The target is a bacterial translation elongation factor-like protein, possibly just one domain of it, and the binder is an antibody Fv.

Target sequence: MEIKVGTISHTYEKIGVAVVELIESLRVGDLIHISGHRSDLTQRVDSMQLEHQHVQAADRGQSVGLKVSGEVREHDIVYKIIEED

Starting design: VH: DVQLQESGPSLVKPSQTLSLTCSVTGDSINIPIWSWIRKFPGNRLEYMGYVADDGGTRYNPSLKSRISITRDTSKNQYYLDLNSVTTEDTATYYCANYALLYWGQGTLVTVSA VL: DIVLTQSPATLSVTPGNSVSLSCRASQSVRDNVHWYQQKSHESPRLLIKYADIRLSGIPSRFSGSGSGTDFTLSINSVETEDFGMYFCQQNLYSPSTFGGGTKLEIK

A model of the two together, with the target as the first chain:
């Protein structure tokens, strides 16, 4: 199962970070799929930051800095892959 | 880029286990989910399941306990085992990533006495 | 399981004409529908993801539309290399499921 958790609002390519505007919760260790016209990246959430602080989880309405392992762009959609059970 | 290649026997007898290998080469990108899909005669596609980088699996309920998908990260290989096959398991088997963007070439497996 | 019904099963077209391929889901899958082309003796090729996002490298004559239960793949001015099978897939609910396909053939 796959749910939309947010949209990339900004990227910092040199440090491999994307800012995600969350509409659903996200946790370190979640499987995510980032998809856009030129982007298709599947990864685990390795690290996240809120307000320059490392966090294990973030909730809807927060802007989280997400470490990304490949090319992503502004306006790409972030999906969480949910294992049922 | 990433290349996938399925390998294994092309003929399996009923009641045996169908065993296939997906070998992944190319980029060093760690792709966390690898999937198996099959295409039956008559052009019906079935998503069989996946294995994740932590060893977690998710299987199509239609295959229940007959299916096992495993991995060997040291070899960049992913395996499909389908137990107790019948002639209805005759299909072309593909491995692919989660997004089904990268596909292997497919291997036809015939189940016949 | 979510049933995807593709229609027509076979579509005969003269090159240069335009066609539309239908995919209907048994319940809403929002925009989580993806379109594949498969030619004889080849693996499926992803064309369109999430209903309307055409992949880089796919010709602009291909486009997708729809949401919820009704989805369309459009091919404007069909070329001879476009003949083959076309499948839709939903990936919102587990297990992921495919439509029965539409065969696009020369008239």
């Amino acid at each position: 199962m796959e749910i939309k958790v947010g949209t990339i609002s900004h990227t910092y390519e040199k440090i491999g970070v994307a800012v995600v505007e969350l509409i659903e919760s996200l946790r370190v260790g979640d499987l995510i799929h980032i998809s856009g016209h030129r982007s298709d990246l599947t990864q685990r959430v390795d690290s996240m930051q809120l307000e320059h602080q490392h966090v294990q989880a973030a909730d809807r309405g927060q802007s989280v800095g997400l470490k990304v392992s490949g090319e992503v762009r502004e306006h790409d959609i972030v999906y969480k892959i949910i294992e049922e059970d | 880029d990433v290349q996938l290649q399925e390998s294994g026997p092309s003929l399996v007898k009923p009641s045996q286990t169908l065993s296939l290998t997906c070998s992944v080469t190319g980029d060093s990108i760690n792709i966390p989910i690898w999937s198996w899909i099959r295409k039956f005669p008559g052009n019906r596609l079935e998503y069989m399941g996946y294995v994740a980088d932590d060893g977690g699996t998710r299987y199509n309920p239609s295959l229940k306990s007959r299916i096992s998908i495993t991995r060997d990260t040291s070899k960049n290989q992913y395996y499909l085992d389908l137990n107790s096959v019948t002639t209805e398991d005759t299909a072309t088997y593909y491995c692919a990533n989660y997004a089904l963007l990268y596909w292997g070439q497919g291997t036809l497996v015939t189940v016949s006495a | 399981d979510i049933v995807l019904t593709q229609s027509p099963a076979t579509l005969s077209v003269t090159p240069g004409n335009s066609v539309s391929l239908s995919c209907r889901a048994s319940q809403s899958v929002r925009d989580n529908v993806h379109w594949y082309q498969q030619k004889s003796h080849e693996s499926p090729r992803l064309l369109i993801k999430y209903a309307d996002i055409r992949l880089s490298g796919i010709p602009s004559r291909f486009s997708g539309s729809g949401s919820g239960t009704d989805f369309t793949l459009s091919i404007n001015s069909v070329e001879t290399e476009d003949f083959g099978m076309y499948f839709c897939q939903q990936n919102l609910y587990s297990p992921s499921t495919f439509g029965g396909g539409t065969k696009l053939e020369i008239k």

All structures and outcomes here are computed predictions of the interface, not measurements. H: and L: mark the binder's heavy and light chains, each numbered sequentially, and residues without a prefix belong to the target.

The starting design sits across the target's strands. H:Pro32 and H:Ile33 rest against Leu31, while H:Tyr98 and L:Tyr50 both lie against His33 and hydrogen-bond to Glu2. Salt bridges join H:Asp53 and H:Asp54 to Arg44, H:Arg58 to Glu84, and the framework residue L:Lys49 to Asp40.

## Variant 1: H:Asp54 and L:Asn32

Changing H:Asp54 to Glu and L:Asn32 to Ser gives a predicted loss. In the working design, the CDR-H2 aspartate pairs with Arg44 and the CDR-L1 asparagine hydrogen-bonds to Glu2. The variant cannot be placed reliably on the target. Both mutations keep polarity but alter reach, and either could be responsible.

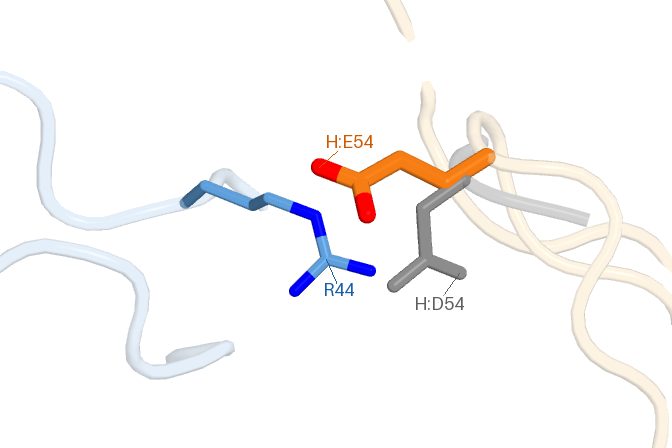
H:Asp54 to Glu beside Arg44, with the old side chain gray, the new one orange and the target's residues blue. The close-ups each come from a single predicted structure, whose polar contacts are dashed; some don't hold up in repeat predictions, and the text doesn't count them.

## Variant 2: H:Pro32

With H:Pro32 to Asn, the design is far less likely to bind, by the model. The CDR-H1 proline nestles against Leu31, Thr42 and Gln43, and no dependable arrangement emerges without it. A polar amide is probably a poor substitute for that nonpolar contact.

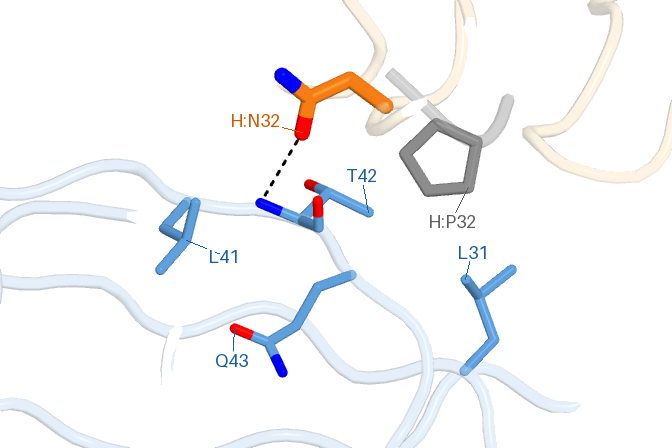
H:Pro32 to Asn near Leu31, Leu41, Thr42 and Gln43.

## Variant 3: H:Leu101

H:Leu101 to Asp is predicted to be very harmful. This CDR-H3 leucine lies against Asp40, so the mutation would bring two negative charges together. Repulsion is a plausible cause, though the variant's placement is too uncertain to show it.

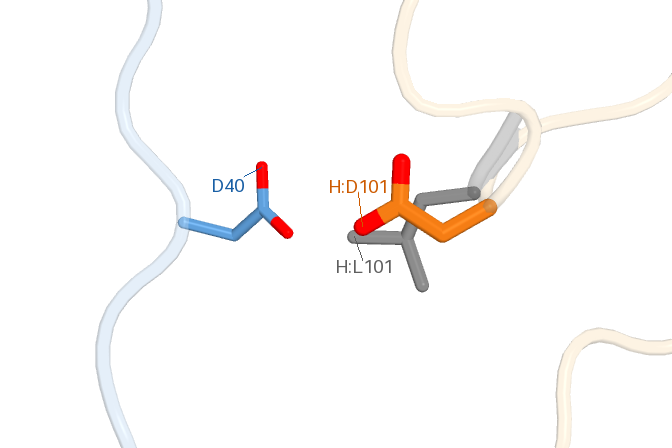
H:Leu101 to Asp beside Asp40, with the variant overlaid on the earlier design's pose.

## Variant 4: H:Tyr98 and L:Asn91

H:Tyr98 to Lys, together with L:Asn91 to Ser, brings a large predicted loss. The CDR-H3 tyrosine hydrogen-bonds to Glu2 and covers His33, Thr42 and Ile81, whereas the CDR-L3 asparagine only grazes Glu2. Lysine could complement the glutamate's charge but lacks a broad ring. The complex is unresolved, and the mutations' effects cannot be separated.

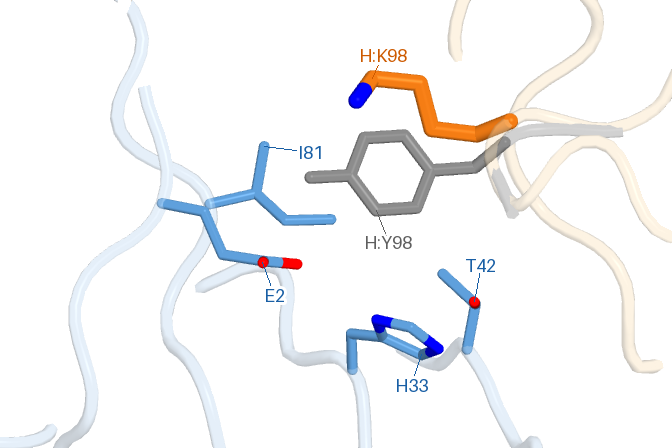
H:Tyr98 to Lys among Glu2, His33, Thr42 and Ile81, overlaid on the earlier design's pose.

## Variant 5: H:Tyr50 and L:Ser56

Mutating H:Tyr50 to Ser and L:Ser56 to Asn is predicted to do substantial harm. The CDR-H2 tyrosine only brushes Ile81 and Glu83, and the CDR-L2 serine is at the edge of His37. Such faint contacts do not explain why the model no longer finds a convincing fit.

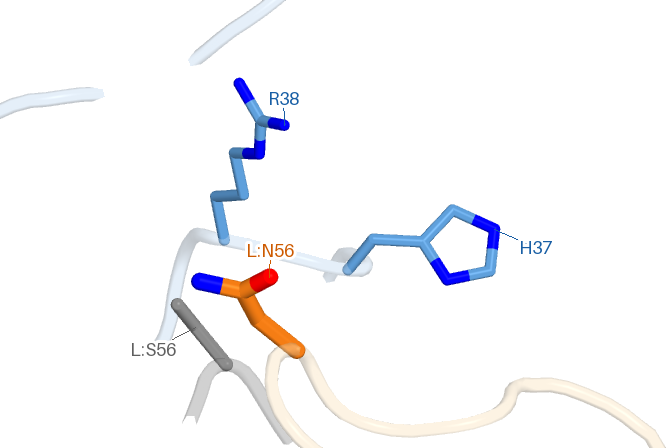
L:Ser56 to Asn near His37 and Arg38.

## Variant 6: L:Asn91

L:Asn91 to Ile makes binding much less likely, by the model, and leaves the Fv's position uncertain. The asparagine has only marginal contact with Glu2, but a branched hydrocarbon may crowd the polar groups around that carboxylate.

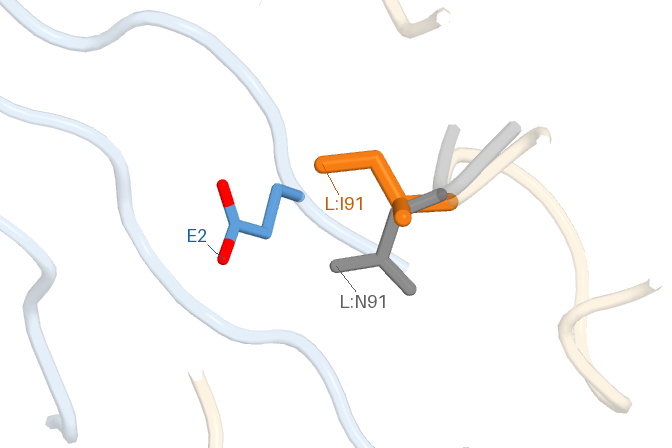
L:Asn91 to Ile beside Glu2.

## Variant 7: L:Asn91

L:Asn91 to Leu yields a predicted loss, milder than with isoleucine, again without a trustworthy placement. Leucine resembles asparagine in shape but has no side-chain hydrogen-bonding groups. Both results suggest that a nonpolar residue is ill suited to this spot near Glu2.

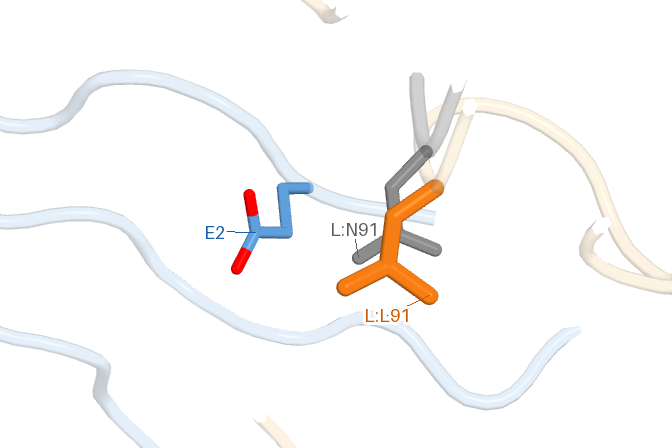
L:Asn91 to Leu beside Glu2.

## Variant 8: L:Tyr50 and L:Ile53

The CDR-L2 pair L:Tyr50 to Phe and L:Ile53 to Ser is predicted to be harmful. Phenylalanine keeps the ring against His33, Ser35 and Tyr79, but loses the hydrogen bonds to Glu2 and His33. Serine, like isoleucine, merely skims Gly36 and His37. Nearby, L:Asn91 replaces L:Asn32 as a hydrogen-bond partner of Glu2, and H:Tyr98 shifts its packing from His33 to Glu2. The missing hydroxyl is the likelier cause, although it is not tested alone.

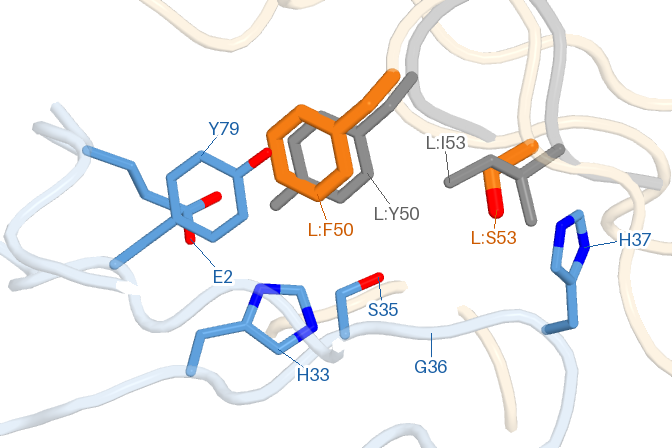
L:Tyr50 to Phe and L:Ile53 to Ser with Glu2, His33, Ser35, Gly36, His37 and Tyr79.

## Variant 9: L:Arg54 and L:Ser94

A large predicted loss follows L:Arg54 to Pro and L:Ser94 to Ile. The arginine's backbone hydrogen-bonds to His37, and the CDR-L3 serine lightly contacts Met1 and Glu84. Proline might distort CDR-L2, or isoleucine might crowd its neighbors. With no credible complex, the cause stays open.

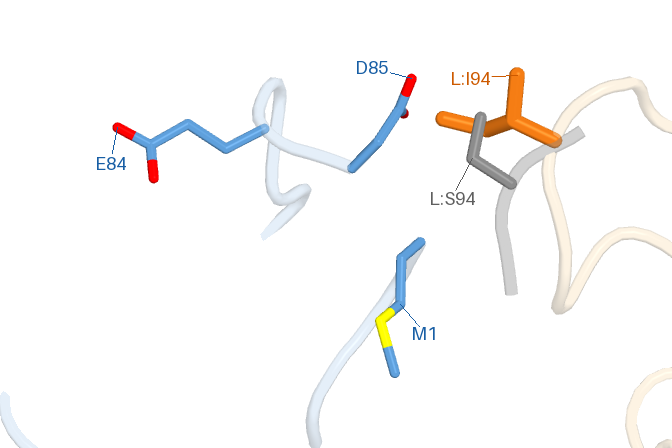
L:Ser94 to Ile near Met1, Glu84 and Asp85.

## Variant 10: L:Tyr50 and L:Leu92

Combining L:Tyr50 to Gly with L:Leu92 to Phe leaves the design far less likely to bind, by the model. Glycine removes both the hydroxyl that bonds to Glu2 and His33 and the ring that variant 8 retains. The CDR-L3 leucine bonds to Glu2 backbone to backbone, and added bulk could disturb that too. No settled fit is found.

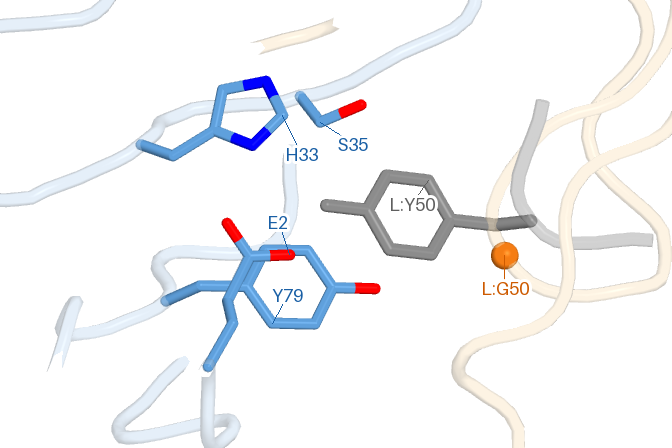
L:Tyr50 to Gly near Glu2, His33, Ser35 and Tyr79.

## Variant 11: H:Tyr98

H:Tyr98 to Phe is predicted to be strongly harmful. The ring that covers His33, Thr42 and Ile81 remains, and only the hydroxyl goes, yet the model cannot position the Fv with confidence. This points to the hydrogen bond with Glu2 as an important anchor.

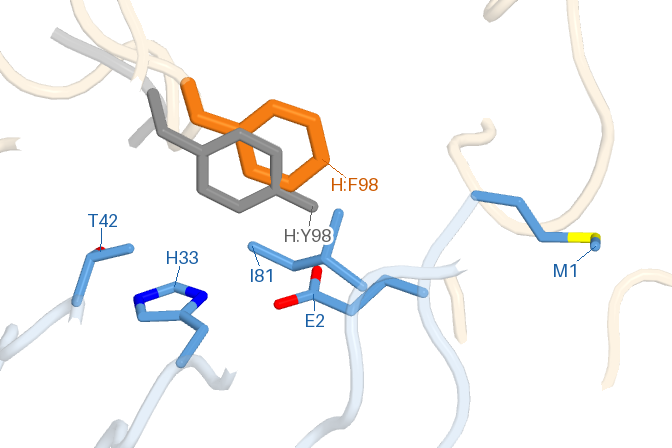
H:Tyr98 to Phe among Met1, Glu2, His33, Thr42 and Ile81.

## Variant 12: H:Ile31

H:Ile31 to Gln gives a predicted gain, and this variant becomes the working design. Neither side chain at this CDR-H1 position keeps steady contact with the target. Elsewhere, H:Tyr98 adds packing against Glu2, while H:Arg58 loses its packing against Glu84. These shifts do not clearly account for the gain.

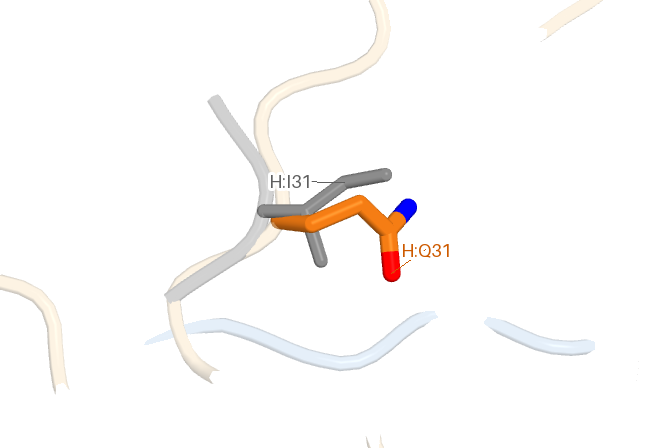
H:Ile31 to Gln, with no target residue close enough to be drawn.

## Variant 13: H:Ile33 and H:Arg58

Adding H:Ile33 to Phe and H:Arg58 to Lys produces a large predicted loss. The CDR-H1 isoleucine now lies against Leu31 and Ile81, and the CDR-H2 arginine hydrogen-bonds to the Glu84 backbone. A ring may be too bulky, or lysine too short, and the uncertain complex cannot distinguish the two.

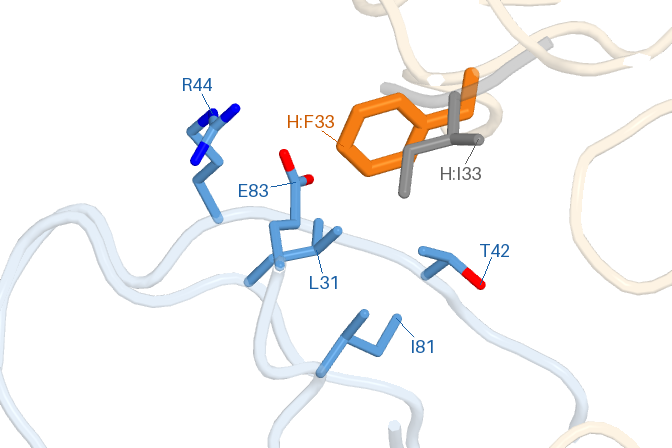
H:Ile33 to Phe near Leu31, Thr42, Arg44, Ile81 and Glu83.

## Variant 14: H:Pro32

H:Pro32 to Ile is predicted to be helpful and joins H:Gln31 in the working design. Isoleucine preserves the contacts with Leu31, Thr42 and Gln43 and adds a hydrogen bond from its backbone to Thr42. H:Asn30 now meets Leu41 and bonds backbone to backbone with Thr42, and H:Gln31 reaches the Asp40 backbone. L:Tyr50 gives up its contact with Ser35.

Replacing proline frees a backbone NH, which may help CDR-H1 align with the target strand. Asparagine also frees it in variant 2, albeit before H:Gln31 is present, so a nonpolar side chain appears to matter as well.

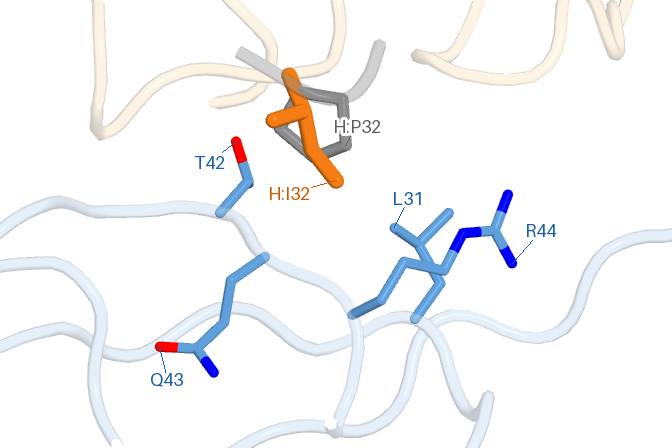
H:Pro32 to Ile beside Leu31, Thr42, Gln43 and Arg44.

## Variant 15: H:Ile33

H:Ile33 to Trp is predicted to be very harmful. Isoleucine fits against Leu31 and Thr42 in the working design, while the tryptophan variant has no well-defined placement. The indole probably exceeds the available space, consistent with the phenylalanine in variant 13.

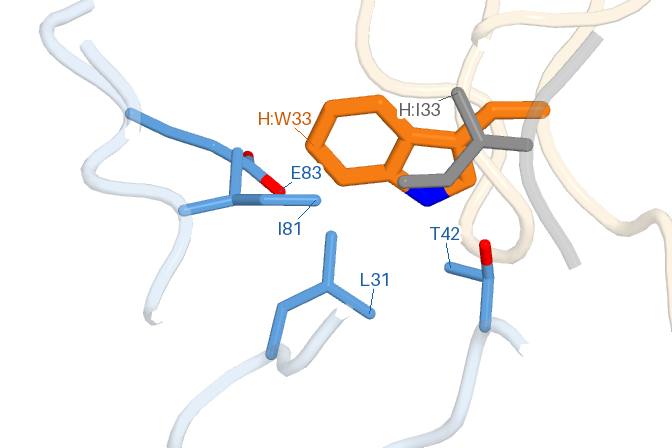
H:Ile33 to Trp near Leu31, Thr42, Ile81 and Glu83.

## Variant 16: H:Ile29 and L:Leu92

With H:Ile29 to Lys and L:Leu92 to Asn, the design is more likely to bind, by the model, and both mutations carry forward. Before and after, CDR-H1 position H:29 only grazes Ser69, and L:92 only grazes Met1 and Glu2. A backbone hydrogen bond between L:Ser56 and His37 disappears. Polar residues may suit these peripheral sites, but the contacts offer no explanation.

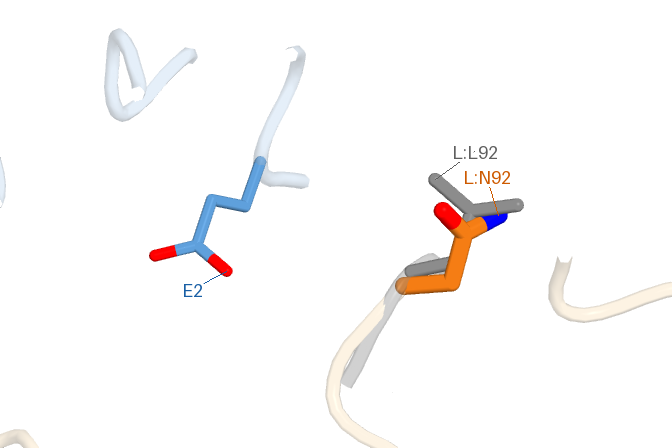
L:Leu92 to Asn near Glu2.

## Variant 17: H:Asn30 and H:Gly56

H:Asn30 to Gly and H:Gly56 to Arg together bring a predicted gain, and both are kept. Glycine loses the contact with Leu41 but retains the backbone bond to Thr42. In CDR-H2, where glycine has no steady contact, arginine hydrogen-bonds to the Gly29 backbone and lies along Leu31. H:Ala52 also meets Leu31, while H:Ile32 trades Leu31 for Arg44.

The new arginine sits near the like-charged Arg44, and H:Asp53 and H:Asp54 lose their salt bridges to that residue. The new contacts may outweigh these costs, but neither mutation can be credited alone.

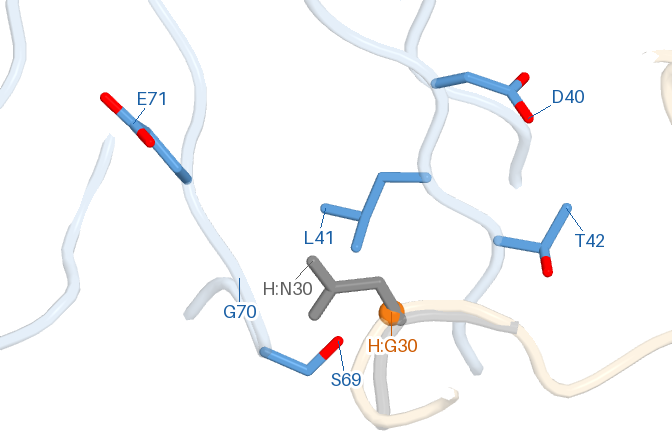
H:Asn30 to Gly near Asp40, Leu41, Thr42 and Ser69.

## The final design

Variant 17 is the best overall, with a confidently modelled interface and a large predicted gain over the start. It carries H:Lys29, H:Gly30, H:Gln31, H:Ile32, H:Arg56 and L:Asn92.

Final sequence: VH: DVQLQESGPSLVKPSQTLSLTCSVTGDSKGQIIWSWIRKFPGNRLEYMGYVADDGRTRYNPSLKSRISITRDTSKNQYYLDLNSVTTEDTATYYCANYALLYWGQGTLVTVSA VL: DIVLTQSPATLSVTPGNSVSLSCRASQSVRDNVHWYQQKSHESPRLLIKYADIRLSGIPSRFSGSGSGTDFTLSINSVETEDFGMYFCQQNNYSPSTFGGGTKLEIK

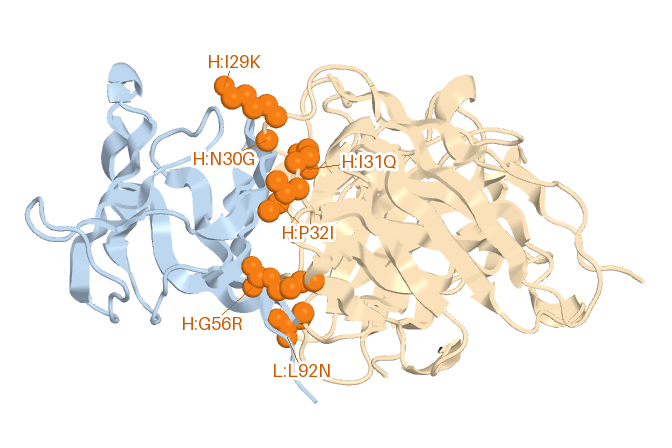
The whole final complex, with the target pale blue, the binder pale orange and side chains that differ from the start as orange spheres.

## What this target wants

The predictions favor polar partners around Glu2 and aromatic rings against His33. Tyrosines at H:98 and L:50 supply both, with the clearest evidence for the H:Tyr98 hydroxyl. L:Asn32 also bonds to Glu2, and nearby L:91 fares better as asparagine than as leucine or isoleucine.

Along the strand from Asp40 to Arg44, the model favors backbone hydrogen bonds from CDR-H1 to Thr42, with medium-sized nonpolar side chains at H:32 and H:33. In the final design, Asp40 meets the amides of H:Gln31 and H:Asn97 and the neutral H:Leu101, while L:Lys49 bonds to Ser35 and the adjacent backbone. H:Arg56 covers Leu31 and reaches the Gly29 backbone, and salt bridges to Arg44 appear dispensable in that setting.

The predictions argue against removing the tyrosine hydroxyls near Glu2, putting hydrocarbon at L:91, placing an acid at H:101 opposite Asp40, using asparagine at H:32, or forcing a large ring into H:33.